The target was an immunity protein 63 domain-containing protein from Flavobacterium: MQYIIRNRIDNEGKMYRVDIDFIPENLSLSAFFSQINLIYYPDFIIDIYSSSSTGYEYISLRMFSDIDWEDQLWIKSVMGRELCLGEIFLHHEFMGDNIISESLFDKILYDYSIKILDTYKEDNNLNNDYINWYQDENGKKNLHWKKDMIHSLSKLSQKIALEKK

The starting design was a 78-residue minibinder: GEFLEKMRKAIKAYEERLDNSDLTNKEKRELYLEFLKVEYLKVDKRFKETGDYSEFKENVRELLKAKKEFLEKYPENQ

Structure prediction before any mutation:
């Protein structure tokens, strides 16, 4: 599996987001990454570092180490087989389901997250969408987001290093 | 706004076509899920063009509501 991570340029010529494309094509997997909630992104990385299942309204991620027999019945019903050791089940409510190795997912997430961090630098101008959506649901700004991203990526990097052994 | 209203009209029209068809519940469910995939791709494209996360959440929640209600109307075991 190969992948390309890039910035998407809007009609106004500003760069607002990061996308990922897979070879061979996997639209549900691409949608999963491109729609990770940026406000809670550092917490998402920590969940992955901890091998913890996570998700929200229309996407979810299940770790083999963190699922029960009811999850396995669900996965079997939609994928035709059970989830195995070292695998992750990804569910997108509209674009479909995937099984991927945890080590591969962690590498892709790290690469994608580095592009996210580079795209949303704090010293961009005030009209950057980073500032506009960098608030929680109540409009409070997360002034520690960059610091939290760097910290969480350090943890994920440690996990990836252990997976190479 | 205008995008959401167009989506609501498209959903209603497609539901009426399936409601008035002689298809089985299984067939209606499969066609409806494919329809929702296409609608989600439009929502995703709109979001990629606008960067409006609030609008995107509203549109996705509309699709989630529509999915839940339709699948409840046509249970798989009937």

The site spanned helices, strands and loops of the target. The binder's second helix lay against target Arg17, Gln35, His92, Phe94 and Met95, while its third helix faced target Glu57, Tyr58, Glu93 and Phe94. All structures and binding effects here are computed estimates that only experiments could confirm.

## Mutant 1: Leu36Tyr and Arg61Lys

Binder Leu36 rested against target Phe94, and binder Arg61 formed a salt bridge with target Glu57. Predicted binding after Leu36Tyr and Arg61Lys was far worse than that of the running best, still the starting design. No reliable complex emerged. Tyrosine may have been too bulky, or lysine a poorer partner for the glutamate.

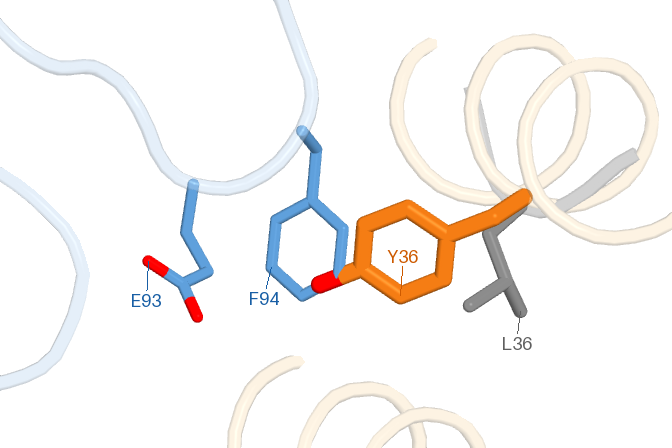
Leu36Tyr near target Glu93 and Phe94, overlaid on the earlier pose, with the old side chain gray, the new one orange and target residues blue. Dashes in these pictures mark polar contacts in a single prediction; the description keeps to bonds found in a majority of the models.

## Mutant 2: Leu36Trp and Tyr40Val

Like Leu36, binder Tyr40 touched target Phe94; it also contacted target Met95 and hydrogen-bonded to target Gln35 and His92. Due to Leu36Trp and Tyr40Val, the modelled interaction was severely undermined. The binder could not be placed with confidence. Valine lacks tyrosine's reach and hydroxyl, and tryptophan may have crowded position 36.

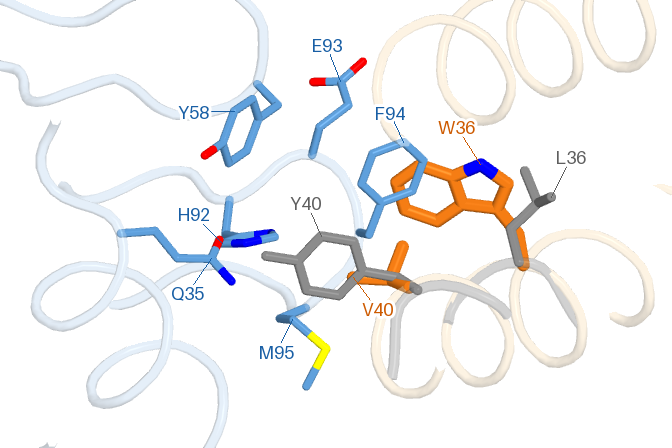
Tyr40Val and Leu36Trp overlaid on the earlier pose, near target His92, Phe94 and Met95.

## Mutant 3: Tyr40Gly and Leu64Tyr

Tyr40Gly came with Leu64Tyr, replacing a leucine nestled among target Glu57, Tyr58, Glu93 and Phe94. The variant's predicted grip loosened drastically, leaving no dependable binding arrangement. Glycine removes the side chain and tends to destabilize helices, while tyrosine may have overfilled the leucine's space.

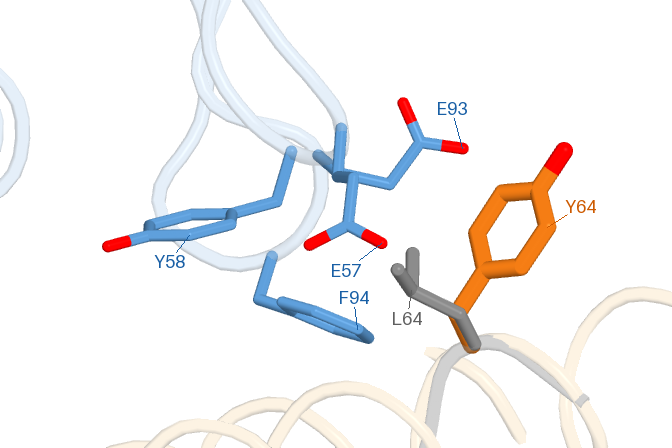
Leu64Tyr overlaid on the earlier pose, among target Glu57, Tyr58, Glu93 and Phe94.

## Mutant 4: Lys48Arg and Leu64Lys

Binder Lys48 touched target Arg8 and Arg17, with a backbone hydrogen bond to the latter. The variant combining Lys48Arg with Leu64Lys was predicted to bind worse. Arg48 kept that bond and remained near the like charge of target Arg8. Lys64 gained a salt bridge with target Glu93 but lost target Tyr58, suggesting that charge pairing could not make up for hydrophobic packing.

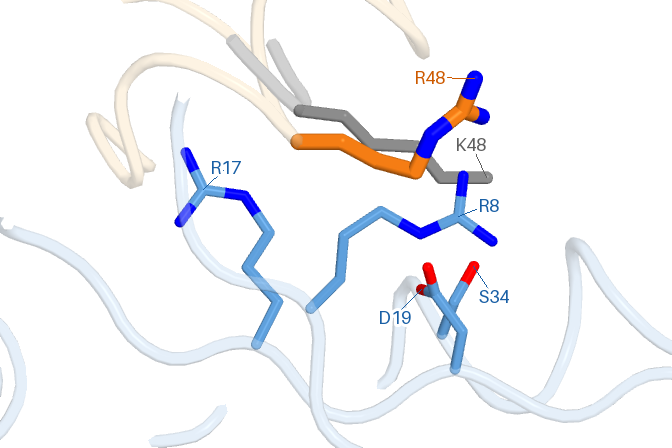
Lys48Arg near target Arg8, Arg17 and Asp19.

## Mutant 5: Asp44Glu and Lys67Thr

Binder Asp44 hydrogen-bonded to target Gln35, while binder Lys67 held target Glu93 through a salt bridge and a bond to its backbone. Of the running best and the Asp44Glu, Lys67Thr variant, the better predicted binder was the running best, by far. The variant's placement was uncertain. Short, neutral threonine cannot form the salt bridge, a plausible cause.

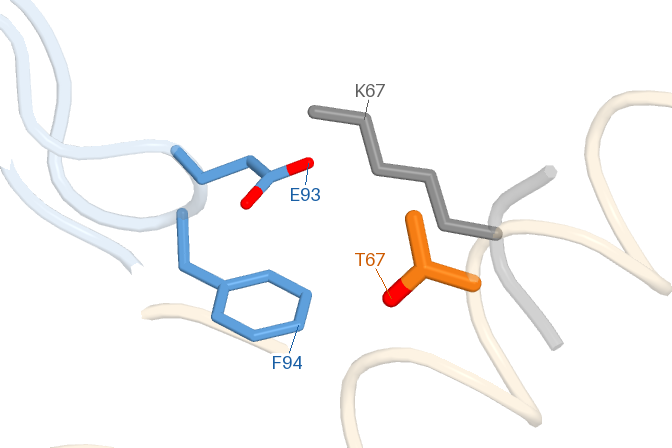
Lys67Thr beside target Glu93 and Phe94.

## Mutant 6: Leu41Asp and Lys48Glu

Binder Leu41 leaned on target Met95, and Lys48 lay by the target's arginines. Computed binding after Leu41Asp and Lys48Glu was much worse than that of the running best. No convincing complex formed. Aspartate probably suited methionine poorly, and Glu48, though opposite in charge to the arginines, may have been repelled by target Asp19.

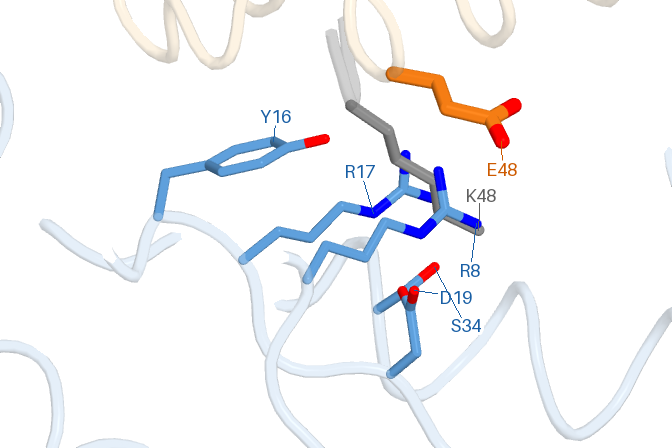
Lys48Glu near target Arg8, Arg17 and Asp19.

## Mutant 7: Leu63Trp and Lys67Leu

Binder Leu63 sat against target Phe94, a helical turn from Lys67 and its partner, target Glu93. With Leu63Trp and Lys67Leu, the predicted interaction was badly undermined, and no trustworthy pose remained. Crowding by tryptophan, loss of the positive charge, or both could have been responsible.

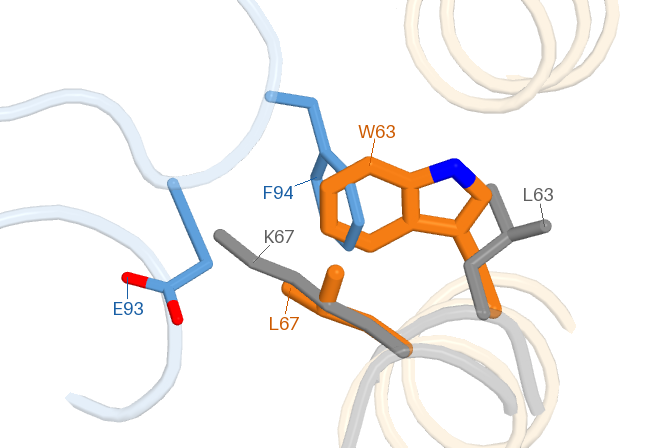
Lys67Leu and Leu63Trp overlaid on the earlier pose, beside target Glu93 and Phe94.

## Mutant 8: Leu41Ile and Lys57Met

Binder Leu41 touched target Met95, whereas binder Lys57 had no lasting contact. The modelled grip of the Leu41Ile, Lys57Met variant tightened, making it the running best. Ile41 preserved the leucine's contact, and Met57 settled against target Glu57 and Tyr58. This added packing was the likelier reason, although neither replacement was tested alone.

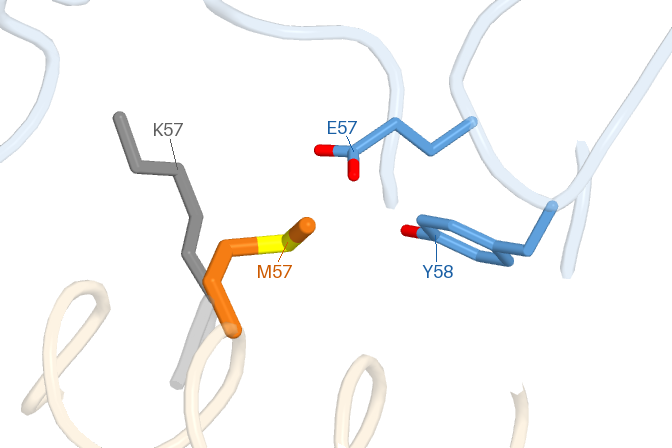
Lys57Met beside target Glu57 and Tyr58.

## Mutant 9: Asp44Glu and Tyr53Asn

Binder Asp44 still bonded to target Gln35, and binder Tyr53 now only grazed target Asn37 and Tyr134. The Asp44Glu, Tyr53Asn variant was predicted to bind about as well and was not kept. Glu44 brushed target Ala31, Ser34 and Gln35, and Asn53 made no regular contact. Glutamate thus seemed tolerable, casting more suspicion on Lys67Thr in mutant 5.

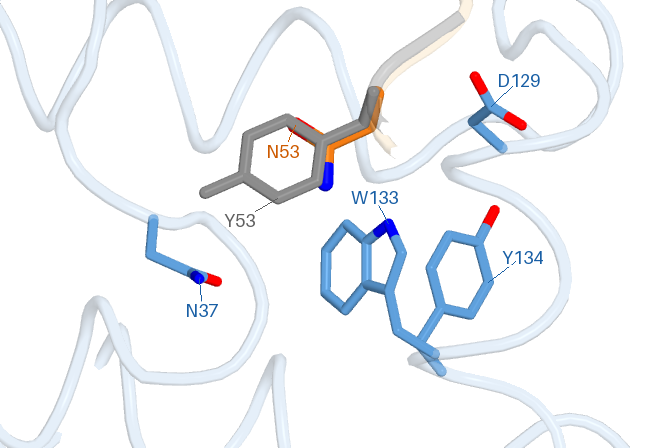
Tyr53Asn near target Asn37, Trp133 and Tyr134.

## Mutant 10: Phe56Leu and Lys67Asn

Binder Phe56 lay against target Tyr58, and Lys67 paired with target Glu93. Between the running best and the Phe56Leu, Lys67Asn variant, the prediction favored the running best. Leu56 touched target Gln35 instead, and Asn67 hardly reached target Glu93. Losing the aromatic contact and salt bridge apparently outweighed new contacts made by binder Phe47 and Tyr53.

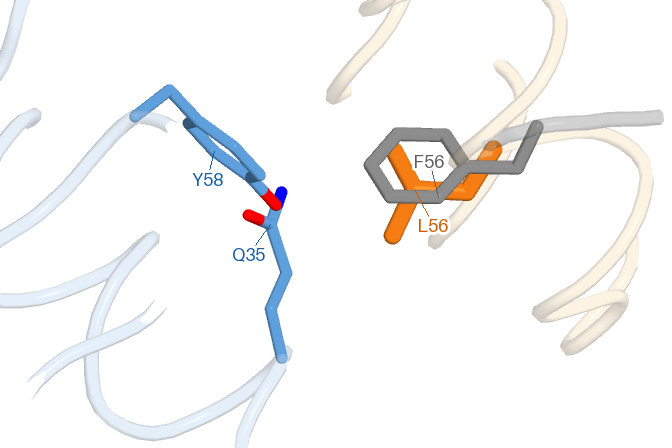
Phe56Leu near target Gln35 and Tyr58.

## Mutant 11: Asp44Ser and Phe47Trp

Binder Phe47 rested on target Arg17, and Asp44 bonded to target Gln35. Predicted binding after Asp44Ser and Phe47Trp was on par with that of the running best, which stayed in place. Ser44 retained the hydrogen bond, while Trp47 touched target Arg17 and Gln35. Position 44 apparently did not need a negative charge.

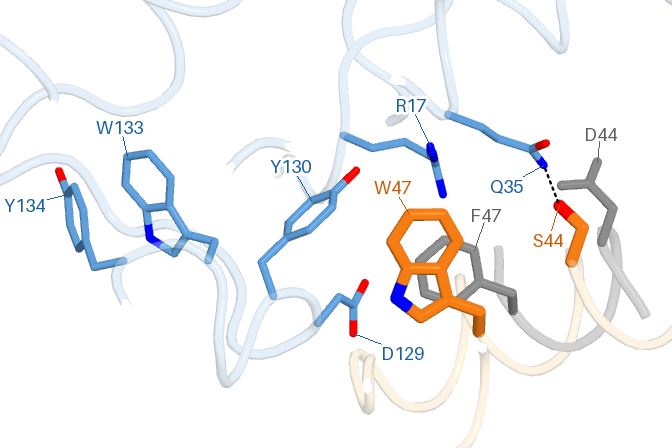
Phe47Trp and Asp44Ser near target Arg17, Gln35 and Trp133.

## Mutant 12: Asp44Leu

This lone replacement removed binder Asp44, the hydrogen-bond partner of target Gln35. Due to Asp44Leu, the computed interaction was reinforced, and the mutant became the running best. Leu44 gave up the bond and packed against target Ala31. Covering that small nonpolar side chain was probably worth more than the polar contacts offered by aspartate, glutamate or serine.

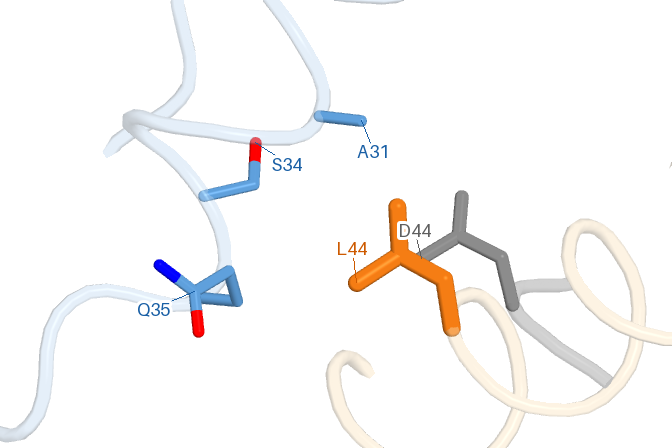
Asp44Leu near target Ala31, Ser34 and Gln35.

## Mutant 13: Tyr40Trp and Phe47Val

Binder Tyr40 now contacted target Tyr58, His92, Phe94 and Met95, while Phe47 only skimmed the surface. The expected grip of the Tyr40Trp, Phe47Val variant neither tightened nor loosened, so it was set aside. Trp40 kept those neighbors and hydrogen-bonded to target Gln35 instead of His92; Val47 had no persistent partner. The binder shifted, losing contacts at its positions 36, 44 and 48. A large aromatic seemed able to fill position 40 as valine and glycine could not.

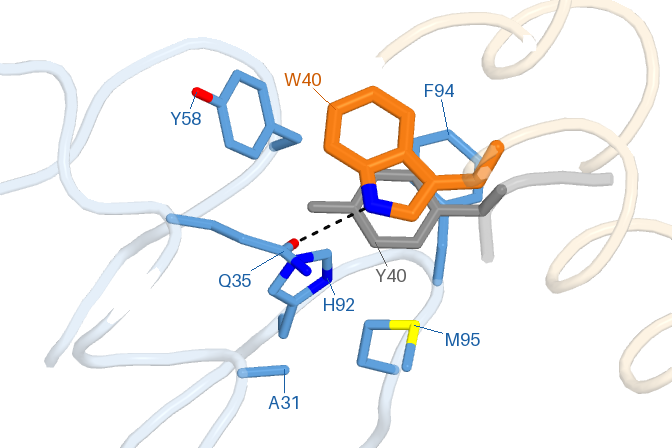
Tyr40Trp near target Gln35, Tyr58, His92, Phe94 and Met95.

## Mutant 14: Arg46His and Ser54Asp

Neither binder Arg46 nor Ser54 touched the target consistently. The Arg46His, Ser54Asp variant was predicted to bind better and became the running best. The new residues made no stable contacts either, so direct interactions did not explain the gain.

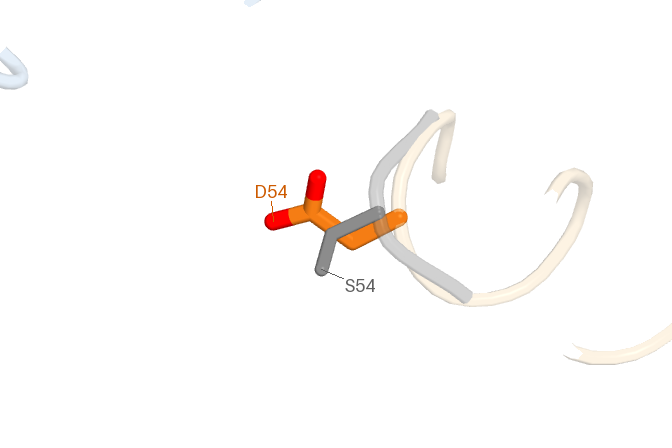
Ser54Asp, with no target residue near enough to be drawn.

## Mutant 15: Phe47Trp and Leu64Phe

Binder Phe47 now lay on target Trp133, and Leu64 on target Tyr58, Glu93 and Phe94. Of the running best and the Phe47Trp, Leu64Phe variant, the former was much the better predicted binder. Trp47 moved to target Arg17 and Ser34, Phe64 lost target Phe94, and binder Tyr40 and Leu44 parted from target Tyr58 and Ala31, respectively. Since Phe47Trp had been tolerated in mutant 11, a poorly fitting Phe64 was the likelier cause, though the background had changed.

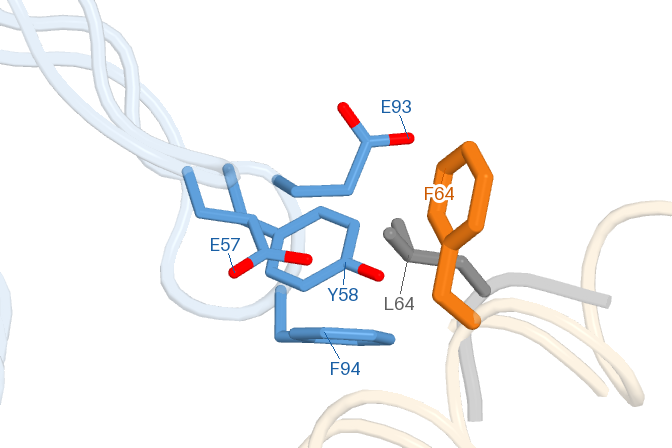
Leu64Phe among target Glu57, Tyr58, Glu93 and Phe94.

## Mutant 16: Leu63Asn

Binder Leu63 still packed against target Phe94. Modelled binding after Leu63Asn was far worse than that of the running best. Asn63 stayed in contact, but binder Tyr40 lost its hydrogen bond to target Tyr58. A polar amide was probably a poor cover for the phenylalanine ring.

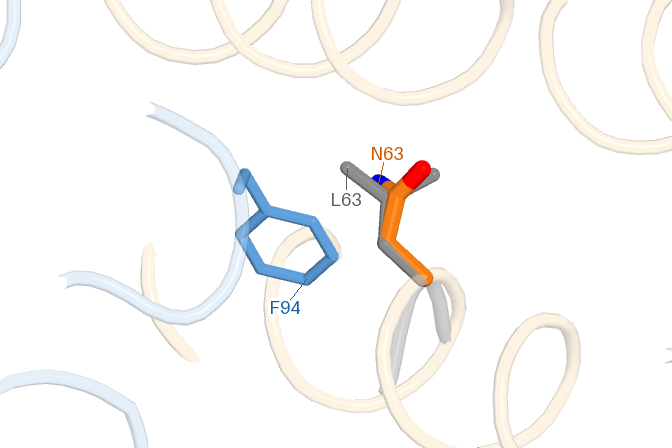
Leu63Asn beside target Phe94.

## The resulting design

Mutant 14 was the best overall, carrying Leu41Ile, Asp44Leu, Arg46His, Ser54Asp and Lys57Met. It had a confidently modelled interface and was predicted to bind far better than the start: GEFLEKMRKAIKAYEERLDNSDLTNKEKRELYLEFLKVEYIKVLKHFKETGDYDEFMENVRELLKAKKEFLEKYPENQ

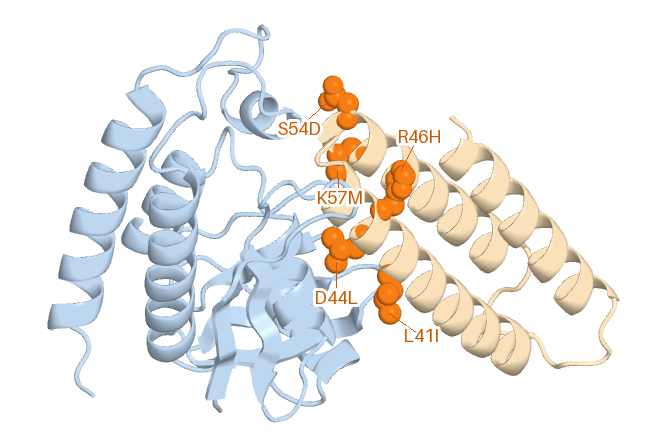
The final complex, with the target pale blue, the binder pale orange and side chains differing from the start as orange spheres.

The predictions favored a hydrophobic face over target Tyr58, Phe94 and Met95: leucines at binder positions 36, 63 and 64, a large aromatic at 40, isoleucine or leucine at 41, phenylalanine at 56 and methionine at 57. Leucine at 44 extended that face to target Ala31. At its edge, they favored binder Arg61, Lys67 and Lys48 pairing with target Glu57, Glu93 and Asp19, respectively. Binder positions 47 and 53 appeared more forgiving.

They disfavored aromatics at binder positions 36, 63 and 64, small residues at 40, polar or charged residues at 41, 63 and 64, and loss of the charge at 67. Most of these preferences were inferred from paired replacements; only those for leucine over aspartate at 44 and over asparagine at 63 were isolated.